User: The target is a nucleotidyl transferase from Actinomycetota: MVEREPTDVFDPFAVLTTLARERVSHVVIGGFARVLQGTAEVTRGLDLTPSLHPTNVSNLVRALDHLDATTSDGQALSPDLFEREPFLVLSTSAGELKIVSGPEGTRGYDDLRRHAAAEFLGPGLRVQVASPGDLARMLGALSREGDLEPLVRLRRLMELERQMTRGRGISMER

The starting minibinder is: MKKKLTKEEKRFARYEKKQASIKKDFLKKQRELEKKSMNSPDYYLAFIYLYNSYKNKQIEALEKYLEE

The predicted pose of the binder on its target:
Amino acid sequence: MVEREPTDVFDPFAVLTTLARERVSHVVIGGFARVLQGTAEVTRGLDLTPSLHPTNVSNLVRALDHLDATTSDGQALSPDLFEREPFLVLSTSAGELKIVSGPEGTRGYDDLRRHAAAEFLGPGLRVQVASPGDLARMLGALSREGDLEPLVRLRRLMELERQMTRGRGISMER
Amino acid sequence: MKKKLTKEEKRFARYEKKQASIKKDFLKKQRELEKKSMNSPDYYLAFIYLYNSYKNKQIEALEKYLEE
């Protein structure tokens, strides 16, 4: 686990815009994603799961260079780092960024992407955000005491989604 | 020839109209925020609060529709 003190800077839109410009395929997860789904949380970082396809990892390294991203121990951001480190904490010019290639409770990017939905966060900025069900799976796998309220909310959301899809014959497919 | 809507179809149509109204209000407020604050260091926090409020209104409308 890489440790780094958070900075006061947090501009997730600068991060997401840079990723989009460099064509990095990813799904937004973690606290940022949960807040976008309606939980009552405060988040000071951005978590994402990238595709590990070699072309995408190359794009990711390029995007991270534009963001002046560093690990706490100064490791070079080589393509193989993201496979070796399923959970990587980076400091960037736009704030803390966690690259979670192997999120607990999932089979990674392809699993998350299947249920993810695009969210419009600003002009020209649409991002894939993990579903409430996938967010609940990841959060529950961490088993942290402070996560009870958001987990209950997420499980409620996934139940509402299930009722709408199965009980009413109305599709909410993404 | 127009087909008469069932009671359930009318109820769902009202739900869809409510969701559209919620989204329209959000997009208006988002546009206003962008005009005033887009380059501000506070933009992220204001946007996240606005977006979270919007999502919770959508959830509330869905809950009411499902409760019947």
């Amino acid at each position: 686990m890489v440790e780094r003190e958070p900075t006061d800077v947090f501009d997730p839109f600068a991060v997401l815009t840079t990723l989009a410009r460099e064509r990095v395929s990813h799904v937004v997860i973690g606290g940022f994603a949960r807040v976008l789904q309606g939980t009552a949380e405060v988040t000071r970082g951005l978590d994402l799961t990238p595709s590990l396809h070699p072309t995408n990892v190359s794009n990711l390294v390029r995007a991270l260079d534009h963001l002046d991203a560093t690990t706490s121990d100064g490791q070079a951001l080589s393509p193989d780092l993201f496979e070796r480190e399923p959970f990587l904490v980076l400091s960037t010019s736009a704030g803390e960024l966690k690259i979670v290639s192997g999120p607990e409770g999932t089979r990674g990017y392809d699993d998350l992407r299947r249920h993810a939905a695009a969210e419009f966060l600003g002009p020209g900025l649409r991002v894939q955000v993990a579903s409430p069900g996938d967010l609940a799976r990841m959060l529950g796998a961490l088993s942290r005491e402070g996560d009870l309220e958001p987990l209950v909310r997420l499980r409620r959301l996934m139940e509402l989604e299930r009722q709408m899809t199965r009980g009413r014959g109305i599709s909410m497919e993404r | 020839m127009k087909k008469k809507l069932t009671k359930e179809e009318k109820r769902f149509a009202r739900y869809e109209k409510k969701q559209a109204s919620i989204k329209k209000d959000f997009l208006k407020k988002q546009r206003e925020l962008e005009k005033k604050s887009m380059n501000s260091p506070d933009y992220y926090l204001a946007f996240i609060y606005l977006y979270n409020s919007y999502k919770n209104k959508q959830i509330e409308a869905l809950e009411k529709y499902l409760e019947e």

Where do they meet?

Model: The binder's second helix runs from target Phe13 and Leu36, past Glu119, to Leu157, Leu160 and Met164. Its first helix touches target Pro123 and Met164. All structures and binding effects here are model predictions, not experimental findings.

User: How would you classify a binder carrying p.Phe12Asn, p.Lys55Pro and p.Leu62Phe?

Model: Strongly affinity-reducing, by prediction. Binder Phe12 and Leu62 start against target Met164, and Lys55 pairs with target Glu119, but the candidate has no reliable pose. Proline removes that charge and may distort the helix, though the mutations aren't tested separately.

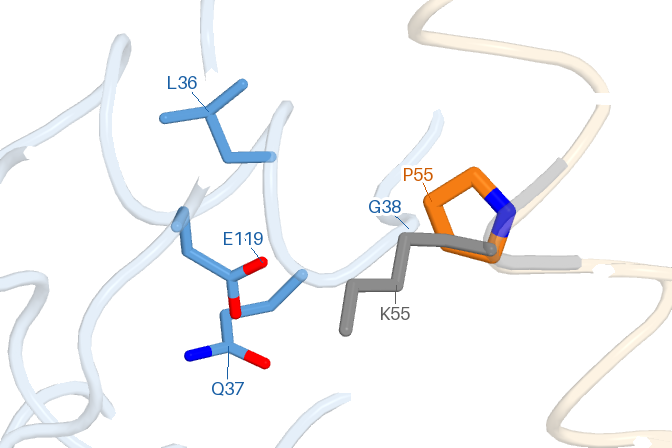
p.Lys55Pro overlaid on the earlier pose near target Gln37, Gly38 and Glu119, with the old side chain gray, the new orange and the target blue. Only one of the repeated predictions is pictured each time, with dashes for its possible hydrogen bonds; a bond that most other predictions lack is treated as absent in the text.

User: If we make p.Met38Gly, p.Tyr51Phe and p.Leu62Ile, do we lose affinity?

Model: No, we gain it in the model, and this becomes the current lead. Binder Phe51 gives up tyrosine's hydrogen bond to target Glu119, keeps Leu36 and adds Leu121, plausibly suiting that greasy patch. Ile62 touches target Leu160 as well as Met164, while Gly38 lets go of Pro123.

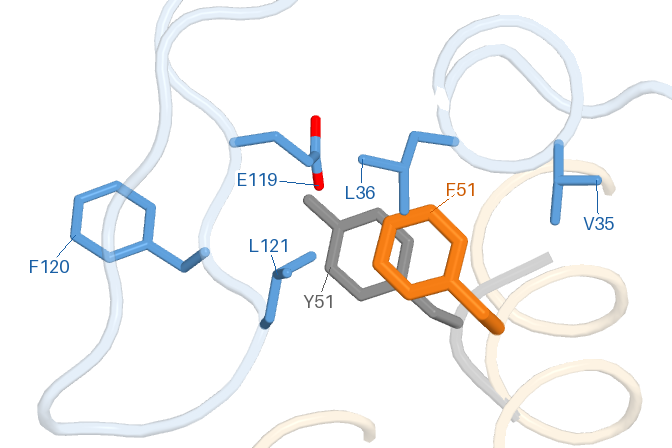
p.Tyr51Phe beside target Leu36, Glu119 and Leu121.

User: p.Glu8Ala, p.Phe12Trp and p.Arg31Phe: good or bad idea for binding?

Model: Neither; predicted binding holds steady, so the current lead stays. The larger Trp12 spreads over target Met164, Arg168 and Ile170, but Ala8 loses a salt bridge to Arg168 and Phe31 leaves Pro123. These may cancel, or simply matter little.

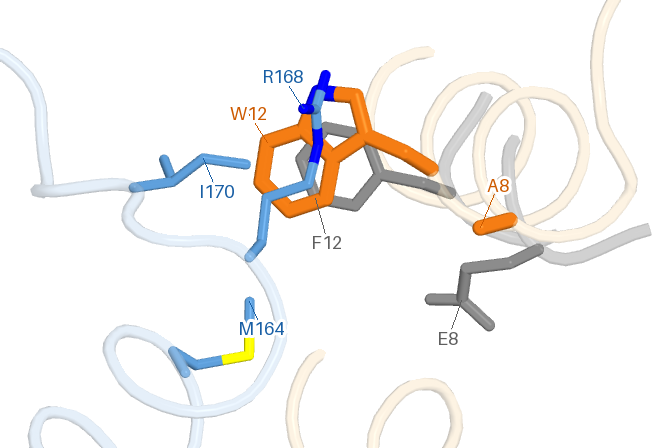
p.Phe12Trp and p.Glu8Ala near target Met164, Arg168 and Ile170.

User: Classify p.Phe26Met, p.Ile48Tyr and p.Glu63Lys.

Model: Predicted to reduce affinity sharply. No dependable pose emerges. In the current lead, Phe26 grazes target Phe120, Ile48 sits against Val35, and Glu63 pairs with Arg156. Tyrosine could crowd its site, and lysine could repel the arginine.

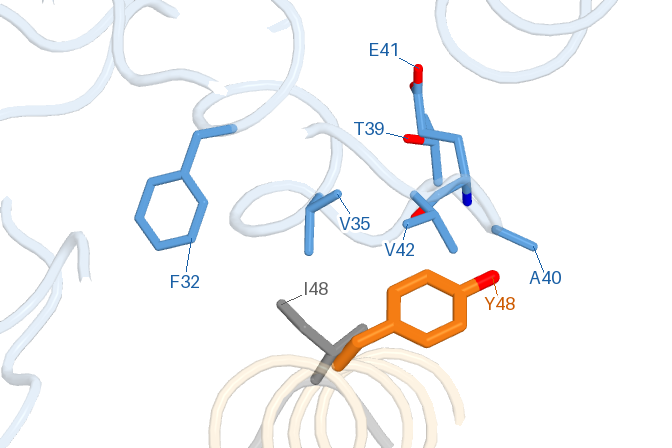
p.Ile48Tyr near target Phe32, Val35 and Ala40.

User: Do p.Leu27Glu and p.Gln30Leu cost affinity?

Model: No, modelled affinity rises, and both carry forward. Both positions move from target Gly122 to Phe120, and Leu30 also meets Leu121. Replacing a polar amide with leucine probably suits these hydrophobic neighbors, although the pair shares the credit.

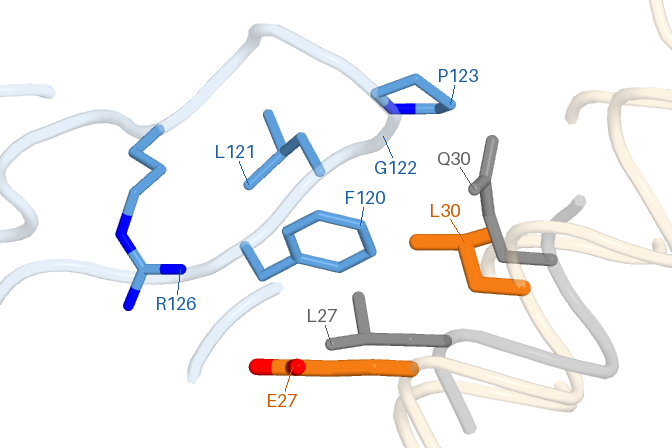
p.Gln30Leu and p.Leu27Glu by target Phe120, Leu121 and Arg126.

User: Are p.Arg31Met, p.Tyr44Glu, p.Lys55Arg and p.Ile59Leu a good idea?

Model: A bad one by prediction: binding drops, and we keep the current lead. Binder Tyr44 covers target Phe10, Pro12, Phe13 and Phe32 and hydrogen-bonds to the Thr43 backbone, whereas glutamate retains only Phe10. A charge in that aromatic cluster is the likeliest cost. Leu59 also loses target Leu160, while Met31 keeps its contacts and Arg55 keeps the Glu119 salt bridge.

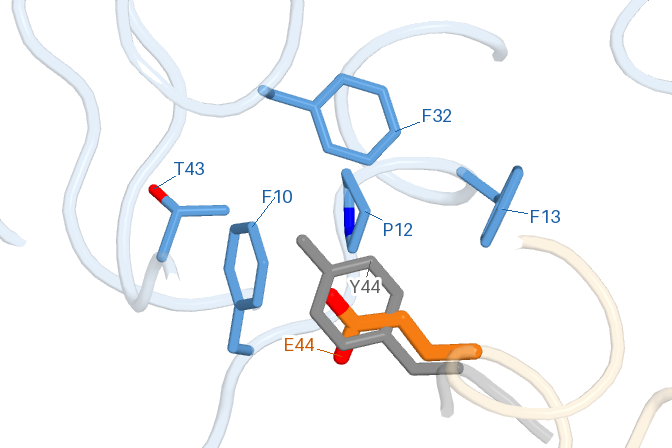
p.Tyr44Glu among target Phe10, Pro12, Phe13 and Phe32.

User: Which class fits p.Lys7Pro, p.Phe26Tyr, p.Glu34Ile and p.Asp42Asn?

Model: Affinity-enhancing in the model, making this the current lead. Where Phe26 only brushes target Phe120, Tyr26 rests against it and hydrogen-bonds to its backbone, a plausible source of the gain. Ile34 comes into faint contact around target Gly122, while Pro7 and Asn42 have no lasting contact.

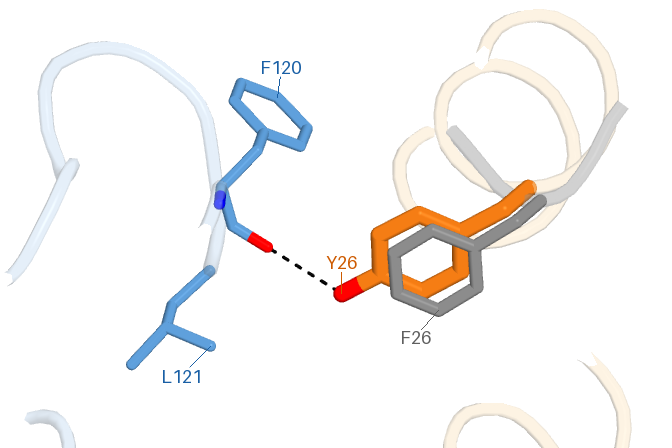
p.Phe26Tyr beside target Phe120 and Leu121.

User: Would we lose affinity with p.Glu8Phe and p.Arg11Gln?

Model: No, predicted affinity is kept, but neither is adopted. Neither original residue holds the target steadily. Phe8 now reaches target Ser171 and Met172, near the chain's end, to little apparent benefit, and Gln11 stays clear.

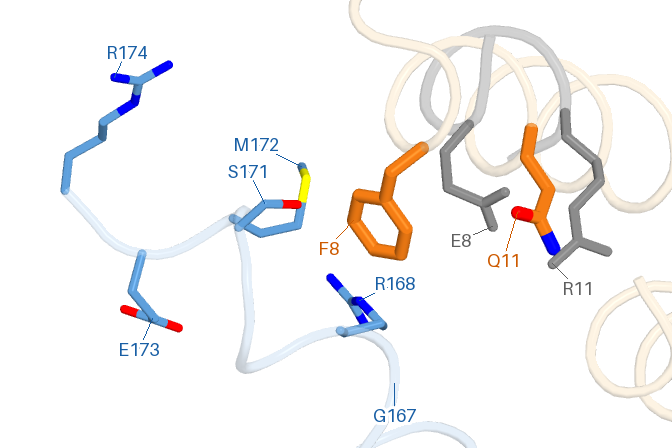
p.Glu8Phe and p.Arg11Gln near target Ser171 and Met172.

User: Good or bad for binding: p.Phe47Ile and p.Lys55Ser?

Model: Bad; computed binding drops steeply. Binder Phe47 spans target Phe13, Leu36 and Leu121, but the smaller isoleucine reaches only Phe13. Ser55 trades the Glu119 salt bridge for hydrogen bonds to target Arg174 and the Leu36 backbone. The pose shifts, and several first-helix contacts with Phe120 disappear. Either mutation could be responsible.

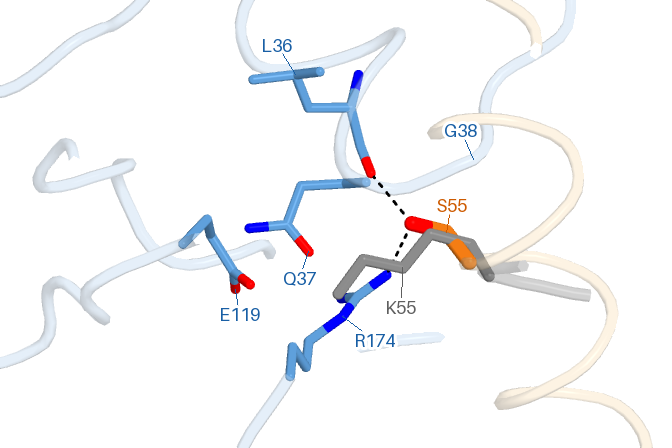
p.Lys55Ser near target Leu36, Glu119 and Arg174.

User: Classify p.Glu8Leu, p.Tyr43Leu, p.Lys55Val and p.Ile59Phe.

Model: Strongly affinity-reducing, as modelled, with no trustworthy pose. In the current lead, Glu8 is free, Tyr43 touches target Phe13, and Ile59 touches Leu157. Valine cannot replace Lys55's salt bridge, and Phe59 may be too bulky, but the cause remains uncertain.

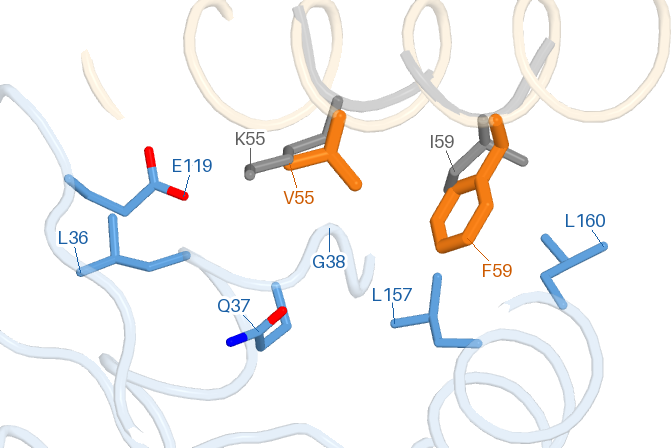
p.Lys55Val and p.Ile59Phe overlaid on the earlier pose, near target Glu119 and Leu157.

User: If we make p.Tyr26His, p.Leu30Phe, p.Tyr43Ser and p.Leu66Ile, do we lose affinity?

Model: Yes, predicted affinity falls. His26 loses both the packing and the hydrogen bond with target Phe120, and little Ser43 leaves Phe13. Those losses apparently outweigh Phe30's added reach to target Phe13 and Gly122. Ile66 keeps leucine's partners.

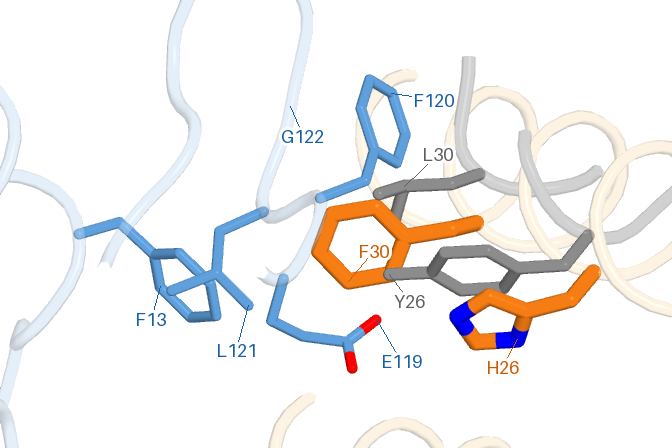
p.Leu30Phe and p.Tyr26His near target Phe13, Phe120 and Leu121.

User: p.Arg11Lys and p.Phe12Leu: good or bad idea?

Model: Neither, really. Modelled binding holds, and the current lead stands. Position 11 stays positive and off the target, while position 12 swaps a glancing contact with target Met164 for one with Ile170.

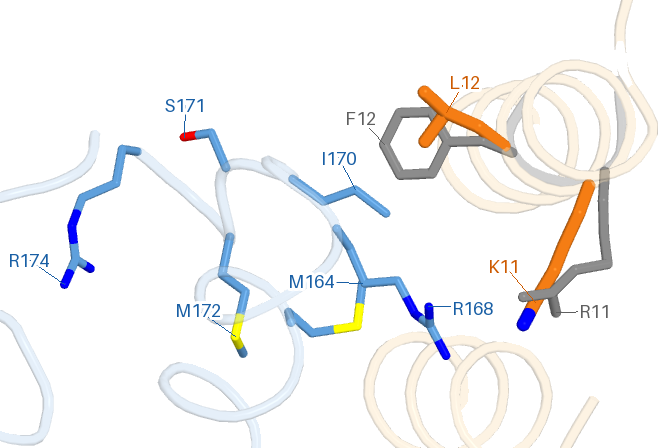
p.Phe12Leu and p.Arg11Lys near target Met164 and Ile170.

User: How do p.Phe12Met and p.Asn52Ser classify?

Model: Neutral in the prediction, so they aren't kept. Met12 skims target Arg168 instead of Met164, and Ser52, like asparagine, only grazes the loop at target Gly38. There seems little to lose at either position.

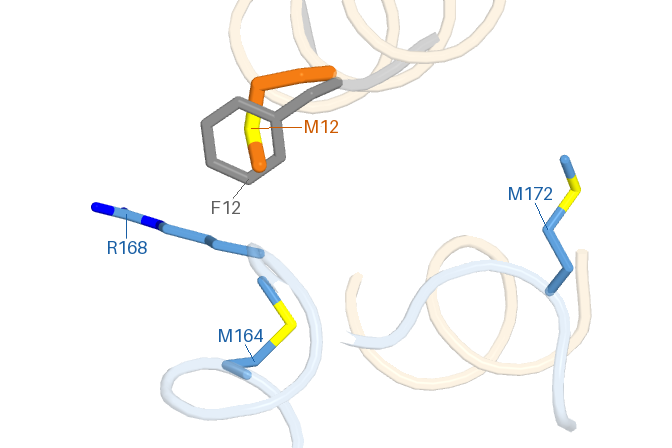
p.Phe12Met near target Met164 and Arg168.

User: Do we give up affinity with p.Phe47Tyr, p.Tyr54Leu and p.Ile62Phe?

Model: Yes, a great deal by prediction. The pose moves: Tyr47 leaves target Phe13 and Leu36 to lie along Leu121 through Pro123, and Tyr26 loses Phe120. Leu54 drops a faint contact with target Glu119, and Phe62 adds Gln163. The new hydroxyl may suit the hydrophobic pocket poorly, or bulk at 62 may displace the helix.

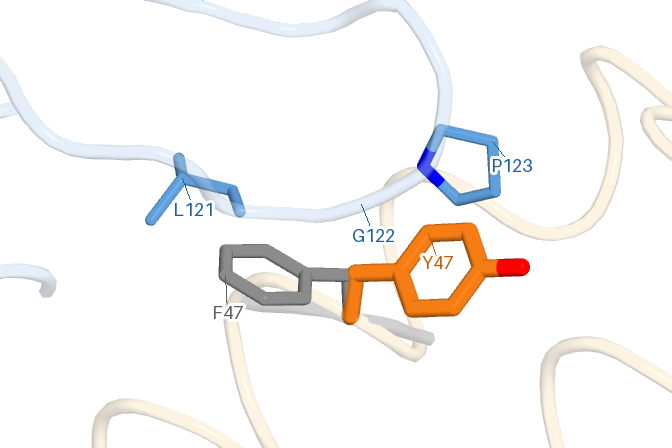
p.Phe47Tyr near target Leu121, Gly122 and Pro123, with the old binder overlaid on the new pose.

User: Are p.Glu8Pro and p.Asn52Gly good or bad for binding?

Model: Neither; expected binding is about level, leaving the current lead in place. Position 8 has no stable contact before or after. Gly52 abandons a light touch on target Gly38 through Ala40, again suggesting that this side chain is dispensable.

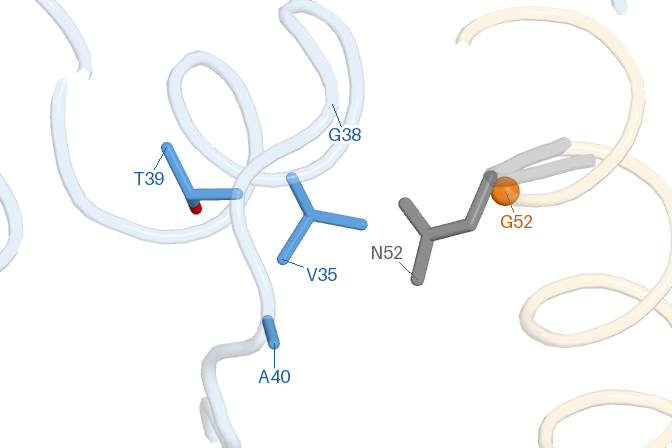
p.Asn52Gly beside target Gly38, Thr39 and Ala40.

User: Classify p.Phe12Leu, p.Leu30Met and p.Tyr65Phe.

Model: Affinity-reducing in the model, for reasons the contacts leave unclear. Met30 keeps target Phe120 and Leu121, and Phe65 keeps Met164, though Tyr44 slips off Phe13. Leu12, now against target Arg168 and Ile170, is tolerated in an earlier candidate, which points tentatively to the other two mutations.

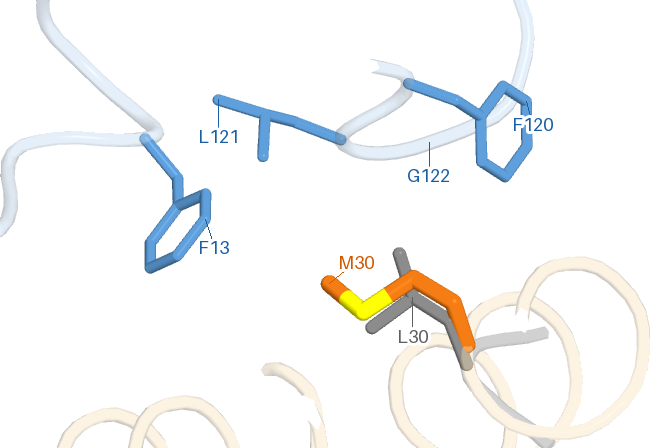
p.Leu30Met near target Phe120 and Leu121.

User: Which design comes out best?

Model: The current lead, predicted to bind far better than the start. It carries p.Lys7Pro, p.Phe26Tyr, p.Leu27Glu, p.Gln30Leu, p.Glu34Ile, p.Met38Gly, p.Asp42Asn, p.Tyr51Phe and p.Leu62Ile.

Its sequence is: MKKKLTPEEKRFARYEKKQASIKKDYEKKLRELIKKSGNSPNYYLAFIYLFNSYKNKQIEAIEKYLEE

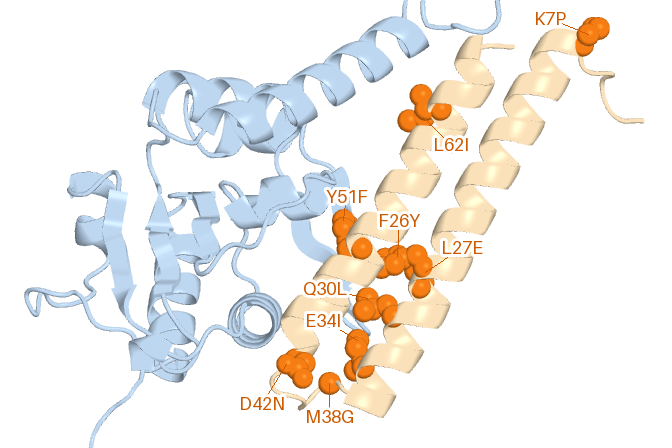
The final complex, with the target pale blue, the binder pale orange and side chains differing from the start as orange spheres.

User: What does this target want from a binder?

Model: The predictions favor aromatic rings at binder positions 43, 44, 47 and 51, covering the hydrophobic surface around target Phe13 and Leu36. Binder Tyr26 and Leu30 hold target Phe120, while Ile59, Ile62, Tyr65 and Leu66 line the helix from target Leu157 to Met164. Charges complement the target: binder Lys55 pairs with Glu119, Glu63 with Arg156, and Glu27 with Arg126.

Binder positions 8, 11 and 52 look permissive, as does 12 among hydrophobic residues. The predictions argue against removing the positive charge at 55, replacing Phe47, putting a charge at 44, or adding bulk at 48, 59 or 62. Each warning comes from combined mutations, so individual blame remains an inference.